# Replacements in a minibinder against a RelE/ParE family toxin

The target is a type II toxin-antitoxin system RelE/ParE family toxin: MEFNENAYSLIISETVQEQLRGIKDYISANYFSEQAGANTVRNILYGLERLEVFPEAGFDADERVGCIIYPPLKTRCIILGDYLAFYHILEDRKAVFVSDIIHSKQDYIRLFKKK

The starting minibinder is: MTIEEEMAPFHARLAEAKTEEEVRKLVREAREVAKRFAPDADGKSAHKVAKSFKALHDSAKNRIEWLREQQ

The two are predicted to dock like this:
């Protein structure tokens, strides 16, 4: 039986799982510490947990990029330290779907636009 | 005030709620309070707020299940 009352489940895409593994590996190598890599991913995941309660808190990523990134979905974005998390609110499923984690210094606007 | 101190009155009201709609309403109110603690970009602050609200949400789920069993 559905309850919800504005608590959303968090769904991490397969793409994001791969991106988190890449972040973990990069940080671990850069700092010579598996713990440093694991801590970085844990902090990202902790930051994502707020979407279970405040899914509307993110900014309008489609507006920022200048196109509809994943039509017909509205894409929102939150800042998690040095990373950006891109996500959609799936109201019919009472879920938040996280589609991408991208380093804030990457040219994500170019990445999301065709050409 | 801490998020835990802000949530305490909602836990008390939840224990007295007599209908599912009362439970849903108080959870919606608690969520708005939690939004005022909407934190910075750091993961730790977000985790604490989400954990506190999720605890209330879990208690509300149990209360609704209990209310349904009384019918």
């Amino acid at each position: 039986m559905e309850f919800n009352e504005n608590a959303y489940s968090l769904i991490i895409s397969e793409t994001v799982q791969e991106q988190l593994r890449g972040i973990k590996d990069y940080i671990s190598a850069n700092y010579f510490s598996e713990q440093a890599g694991a801590n970085t991913v844990r902090n990202i995941l902790y930051g994502l947990e707020r979407l279970e309660v405040f899914p509307e808190a993110g900014f309008d990523a489609d507006e920022r990029v200048g196109c509809i990134i994943y039509p017909p979905l509205k894409t929102r974005c939150i800042i998690l330290g040095d990373y950006l998390a891109f996500y959609h609110i799936l109201e019919d499923r009472k879920a938040v779907f996280v589609s991408d984690i991208i380093h804030s210094k990457q040219d994500y606007i170019r990445l999301f636009k065709k050409k | 005030m801490t998020i835990e101190e802000e949530m305490a009155p909602f836990h008390a009201r939840l224990a007295e709620a007599k209908t599912e709609e009362e439970v849903r309403k108080l959870v919606r109110e608690a969520r708005e309070v939690a939004k005022r603690f909407a934190p910075d970009a750091d993961g730790k602050s977000a985790h604490k707020v989400a954990k506190s609200f999720k605890a209330l949400h879990d208690s509300a789920k149990n209360r609704i299940e209990w209310l349904r069993e009384q019918q």

All structures and binding effects here are computed by a model, not measured.

## A50V

The first candidate replaces A50, in helix 3 of a starting binder that the model cannot place confidently on the target.

The replacement is predicted to strengthen binding, and this design becomes the incumbent. V50 rests against target R50 and V53, suggesting that its extra methyl groups provide a small hydrophobic anchor.

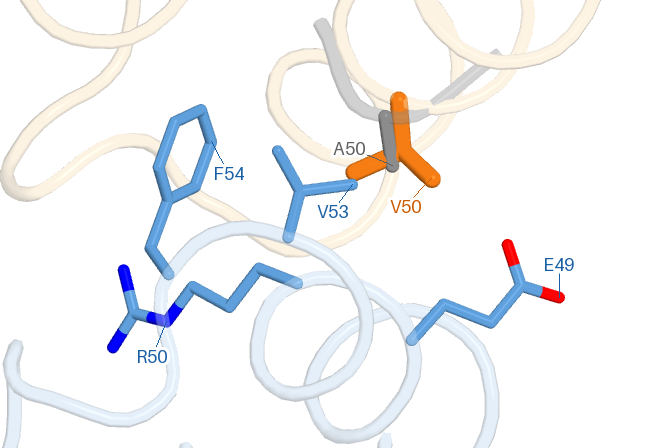
A50V beside target E49, R50, V53 and F54, with the old side chain gray, the new one orange and target residues blue. Throughout, dashed lines are the polar contacts of just the one model drawn; a bond that most other predictions lack is treated as absent in the text.

## S52A

Binder S52, also in helix 3, has no consistent contact with the target. Alanine removes its hydroxyl.

The candidate ranks worse, so serine stays. The binding pose becomes uncertain, which the contacts do not explain.

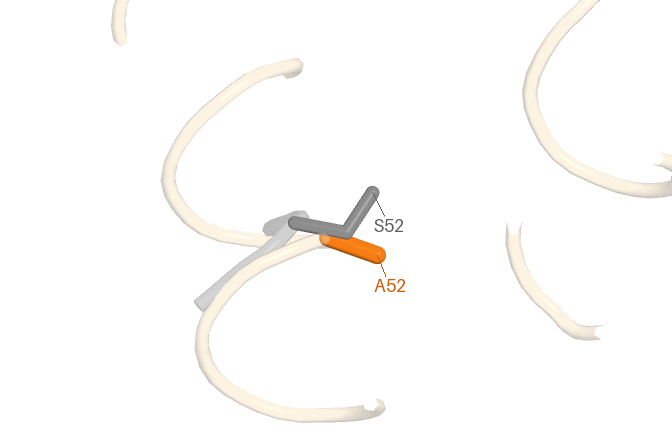
S52A, with no target residue near enough to draw.

## A34W and K35Y

In binder helix 2, A34 and K35 both touch target F54, and K35 forms a salt bridge with target E56. Both become aromatic.

Predicted binding is much weaker, and the pair is dropped. The model finds no convincing placement. Crowding around target F54 or loss of the charge pair could be responsible.

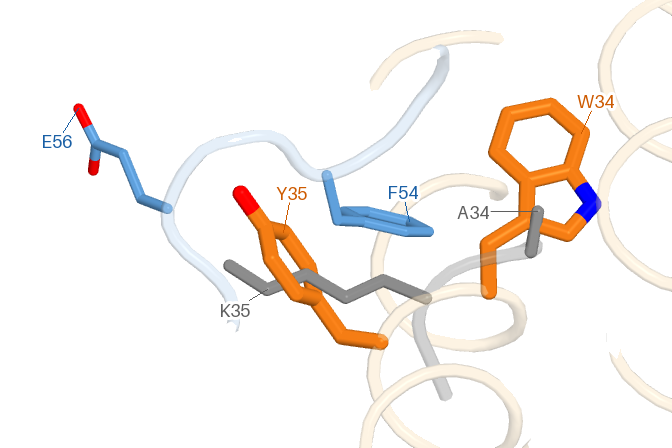
A34W and K35Y beside target F54 and E56.

## R28S

R28, in binder helix 2, lies against target E5 and makes a salt bridge with it. Serine is short and uncharged.

The predicted effect is negative, and the incumbent stands. S28 only grazes target N6, while binder R24 and V27 also lose packing against E5. New contacts with target F3, N6 and F54 apparently do not compensate in this setting.

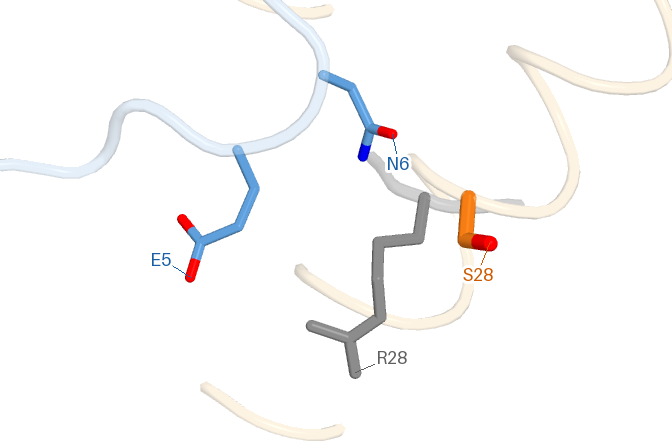
R28S beside target E5 and N6.

## K54H

Binder K54 reaches from helix 3 to form a salt bridge with target E52. Histidine is shorter and mostly neutral.

This candidate ranks far worse and is set aside. Its pose is unreliable, perhaps because the interface at this stage depends on that charge pair.

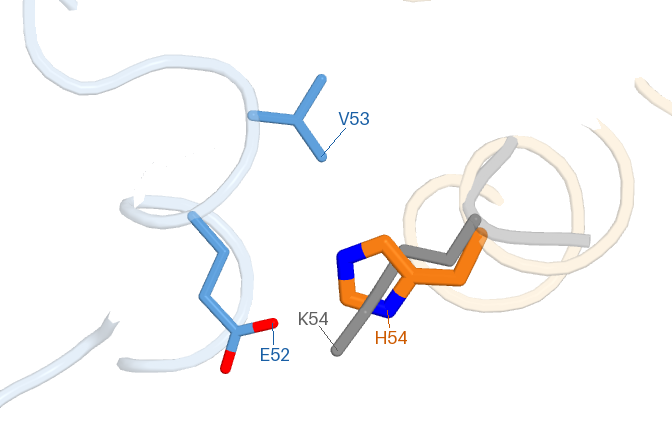
K54H beside target E52 and V53.

## V50L, K54E, A60D and K61R

Four positions in binder helix 3 change together. V50 touches target R50 and V53, K54 pairs with target E52, and A60 meets target F3, which K61 just brushes.

The combination is predicted to weaken binding greatly, and none of it is kept. No clear pose remains. Plausibly, E54 repels target E52 and D60 puts an unwelcome charge against the F3 ring, but the effects cannot be separated.

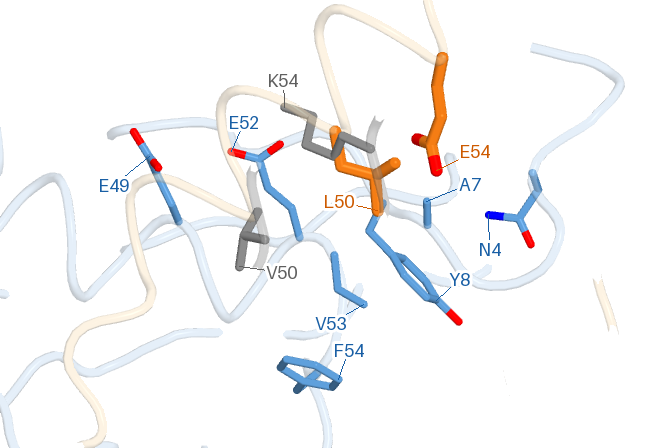
V50L and K54E laid onto the earlier design's pose, near target E49, E52, V53 and F54.

## K35T and I64F

Threonine replaces binder K35, the partner of target F54 and E56. Phenylalanine replaces I64, which contacts target F3 from helix 3.

The result is expected to be a much weaker binder, so both original residues stay. The model cannot dock it with confidence. Threonine's lack of charge and reach is a likely cause, though the larger ring at 64 may contribute.

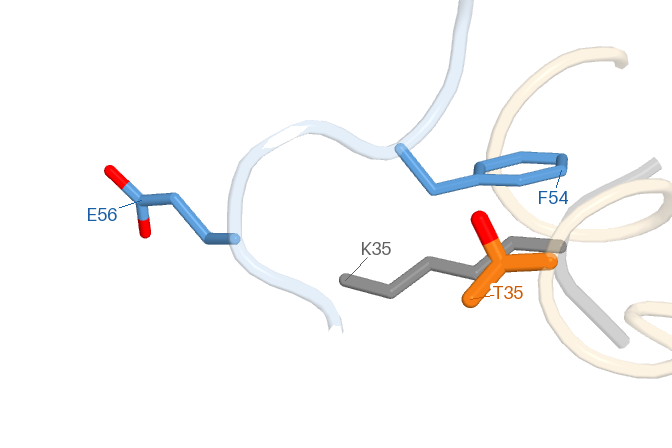
K35T beside target F54 and E56.

## I3V, R28S, R36A and H57R

Binder I3 in helix 1 and R36 in helix 2 have no stable target contacts, while R28 pairs with target E5. H57, in helix 3, touches target F3 and A7 and hydrogen bonds to the backbone of N4.

Predicted binding is stronger, and all four replacements enter the incumbent. R57 still touches target F3 and now bonds to the backbone of N6. The other three new residues make no lasting contact, but binder R31 gains a hydrogen bond to target N6 and packing with F54.

Since R28S ranks worse alone, its companions probably offset the lost salt bridge. The long arginine at 57 is a plausible contributor, but it is not tested separately.

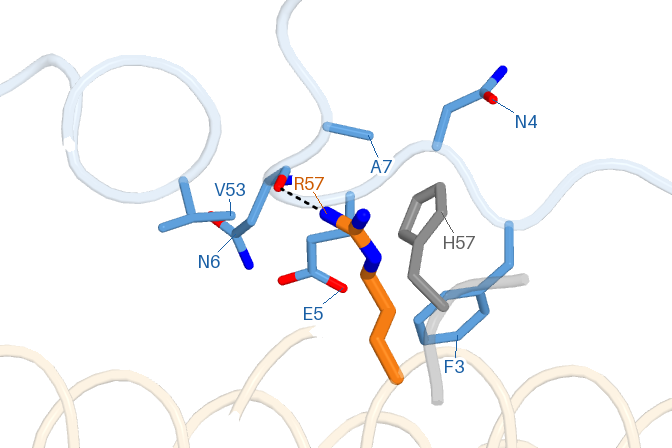
H57R among target F3, N4, E5, N6, A7 and V53.

## G43S and R68W

Binder G43, early in helix 3, lightly touches target N43, Y46 and G47. R68, near the other end, has no regular target partner. They become serine and tryptophan.

The predicted effect is strongly negative, and neither is retained. S43 contacts target N43 and bonds to its backbone, but binder R31 loses its bond to target N6, and binder V50 loses target V53. Adding a side chain at 43 may shift the helix, although W68 cannot be excluded as a cause.

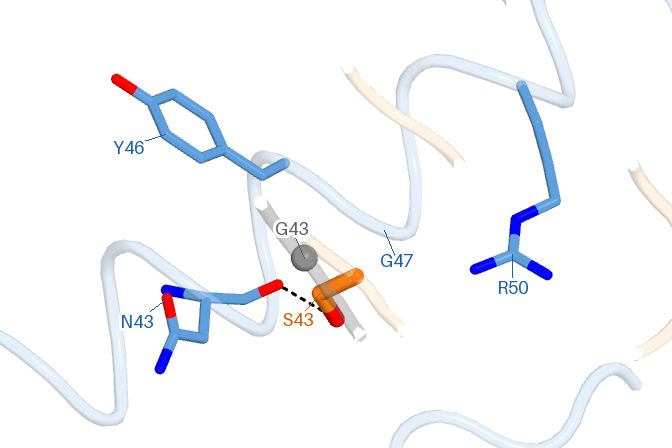
G43S beside target N43, Y46, G47 and R50.

## P39F, V50S, R57H and A60G

Binder P39, in helix 2, skims target R50, and V50 sits against target E49, R50 and V53. Binder R57 and A60 both meet target F3, with R57 also bonding to the N6 backbone.

Replacing all four ranks far worse, leaving the incumbent unchanged. There is no dependable pose, possibly because serine and glycine strip nonpolar surface from two separate contact patches.

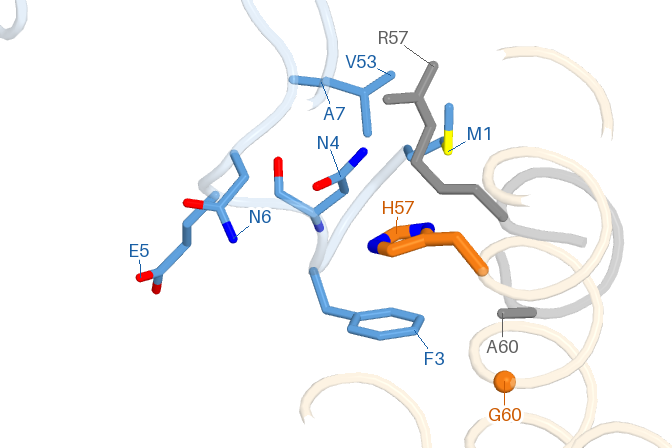
R57H and A60G near target M1, F3, N6, A7 and V53.

## A38G and P39L

At the end of binder helix 2, the backbone of A38 hydrogen bonds to target R50, which P39 scarcely reaches. They become glycine and leucine.

The pair is predicted to strengthen binding and is carried forward. Target R50 now bonds to the backbones of binder G38, L39 and A41, though some packing with target F54 and R50 is lost elsewhere. A more flexible turn may let the carbonyls gather around the arginine.

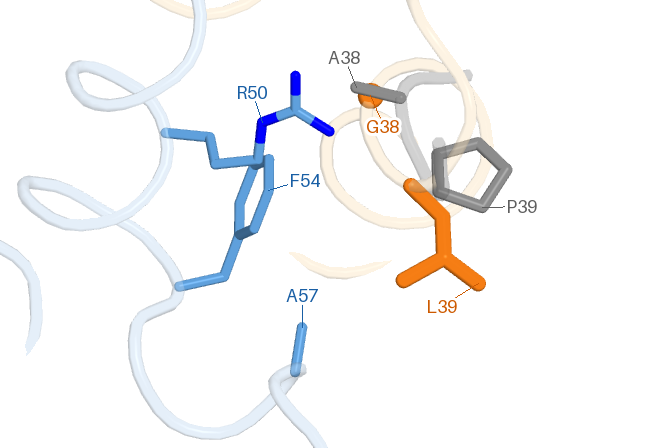
A38G and P39L beside target R50, F54 and A57.

## H47L

H47, in binder helix 3, lies against target Y46 and E49 and hydrogen bonds to the latter. Leucine offers a purely nonpolar side chain.

Predicted binding is much weaker, so histidine stays. L47 keeps the Y46 contact, but both it and binder V50 lose target E49. The polar link to that glutamate seems to matter more than added hydrophobicity.

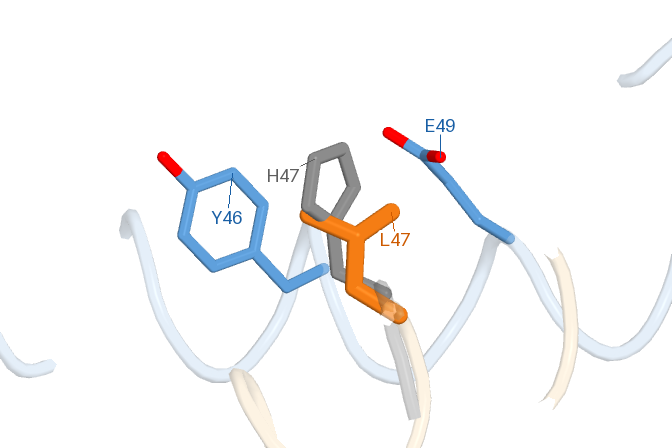
H47L beside target Y46 and E49.

## K35V

Binder K35, still touching target F54 and paired with E56, now changes alone, to valine.

The candidate ranks far worse and is discarded. It has no settled pose. Lysine probably suits this site because it offers both a long hydrocarbon stem for the ring and a positive tip for the carboxylate.

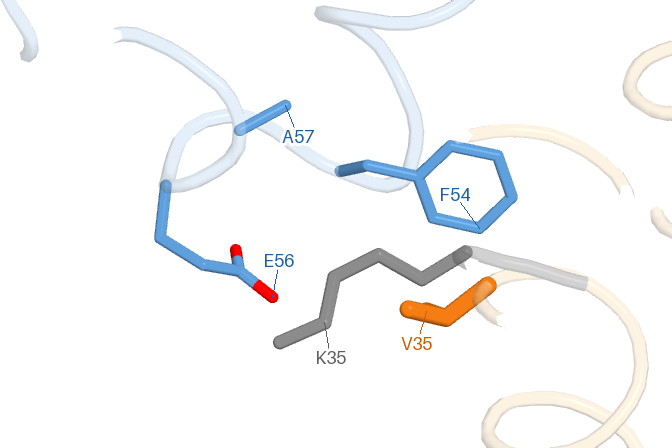
K35V beside target F54, E56 and A57.

## K35Y and R57W

Tyrosine takes the place of binder K35 beside target F54 and E56. Tryptophan replaces R57, which contacts target F3 and the N6 backbone.

This is expected to be a far weaker binder, and the incumbent holds. W57 spreads across target F3, E5, N6, A7 and V53, and Y35 touches target F54 and A57, but the salt bridge to E56 is gone. That loss fits the other results at 35, though tryptophan may carry its own cost.

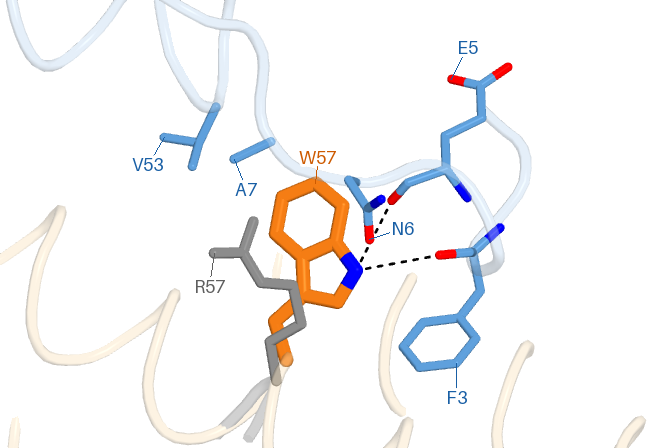
R57W among target F3, E5, N6, A7 and V53.

## P9L and K54H

Binder P9, in helix 1, has no persistent target contact and becomes leucine. K54, salt-bridged to target E52, again becomes histidine.

The predicted effect is positive, and both join the incumbent. H54 hydrogen bonds to E52, while L9 finds no steady partner. Binder R24 regains a salt bridge with target E5, and V27 and V50 gain contacts with target N6 and V53, respectively. Binder R57 gives up its F3 packing and N6 bond.

K54H alone ranks far worse in an earlier design, so context evidently matters. Removing a helical proline, or the replacements accepted in between, may make the histidine workable.

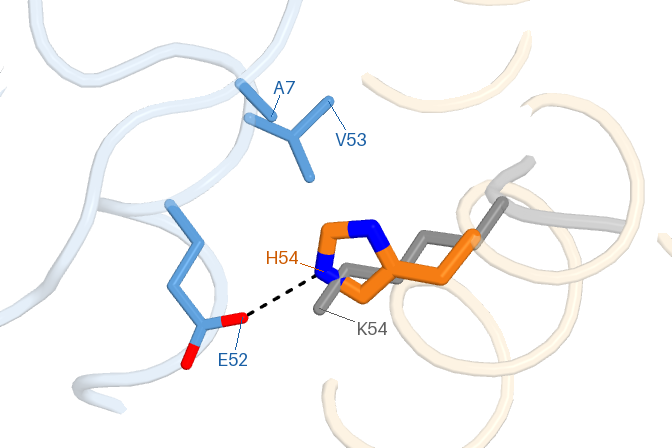
K54H beside target A7, E52 and V53.

## L39Y and R68Y

Binder L39 bonds through its backbone to target R50, and R68 makes glancing contact with target M1. Both become tyrosine.

Predicted binding is far weaker, and neither is adopted. The model loses confidence in the placement. A bulky ring at 39 might disturb the turn around target R50, but the contacts do not settle the cause.

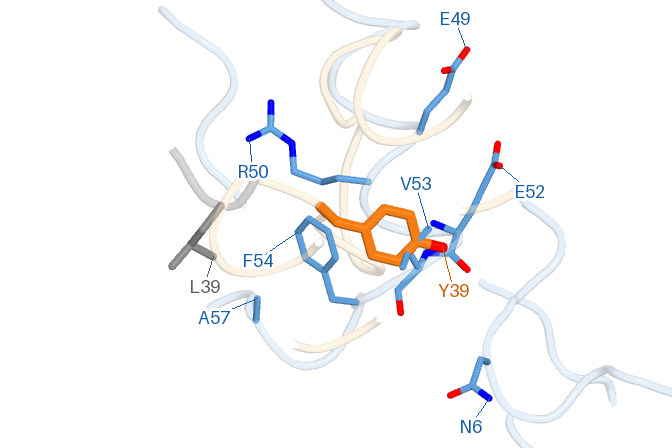
L39Y laid onto the earlier design's pose, with target R50, V53, F54 and A57 among the residues drawn.

## The resulting design

The best design carries I3V, P9L, R28S, R36A, A38G, P39L, A50V, K54H and H57R. It ranks far better than the start and has a confidently predicted interface.

Its sequence is: MTVEEEMALFHARLAEAKTEEEVRKLVSEAREVAKAFGLDADGKSAHKVVKSFHALRDSAKNRIEWLREQQ

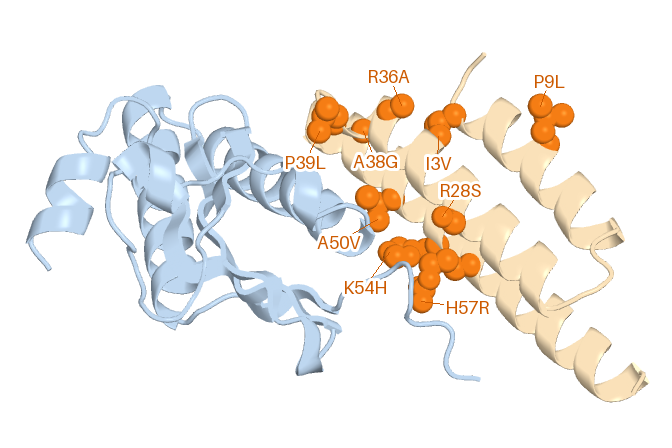
The final complex, with the target pale blue, the binder pale orange and side chains that differ from the start as orange spheres.

## What this target wants

Along the target's helical face, the predictions favor a compact hydrophobic valine at binder position 50, against target E49, R50 and V53. Polar partners surround it: binder H47 for target E49, and binder K35 for target F54 and E56, with R31 also pairing with E56. Position 54 needs a partner for target E52, either lysine or histidine depending on context. The turn containing binder G38, L39 and A41 holds target R50 through backbone bonds.

At the target's N-terminus, the favored design surrounds F3 with binder R24 and the nonpolar V27, A60 and I64. Binder R57 bonds to the F3 backbone, and R24 pairs with target E5.

The predictions argue against removing binder K35, making position 47 nonpolar or trading S52 for alanine. Less certainly, because these replacements come in groups, they disfavor acids at 54 and 60, serine at 43, and aromatics at 34, 39, 64 and 68. Overall, they favor snug packing with matched polar groups over added bulk.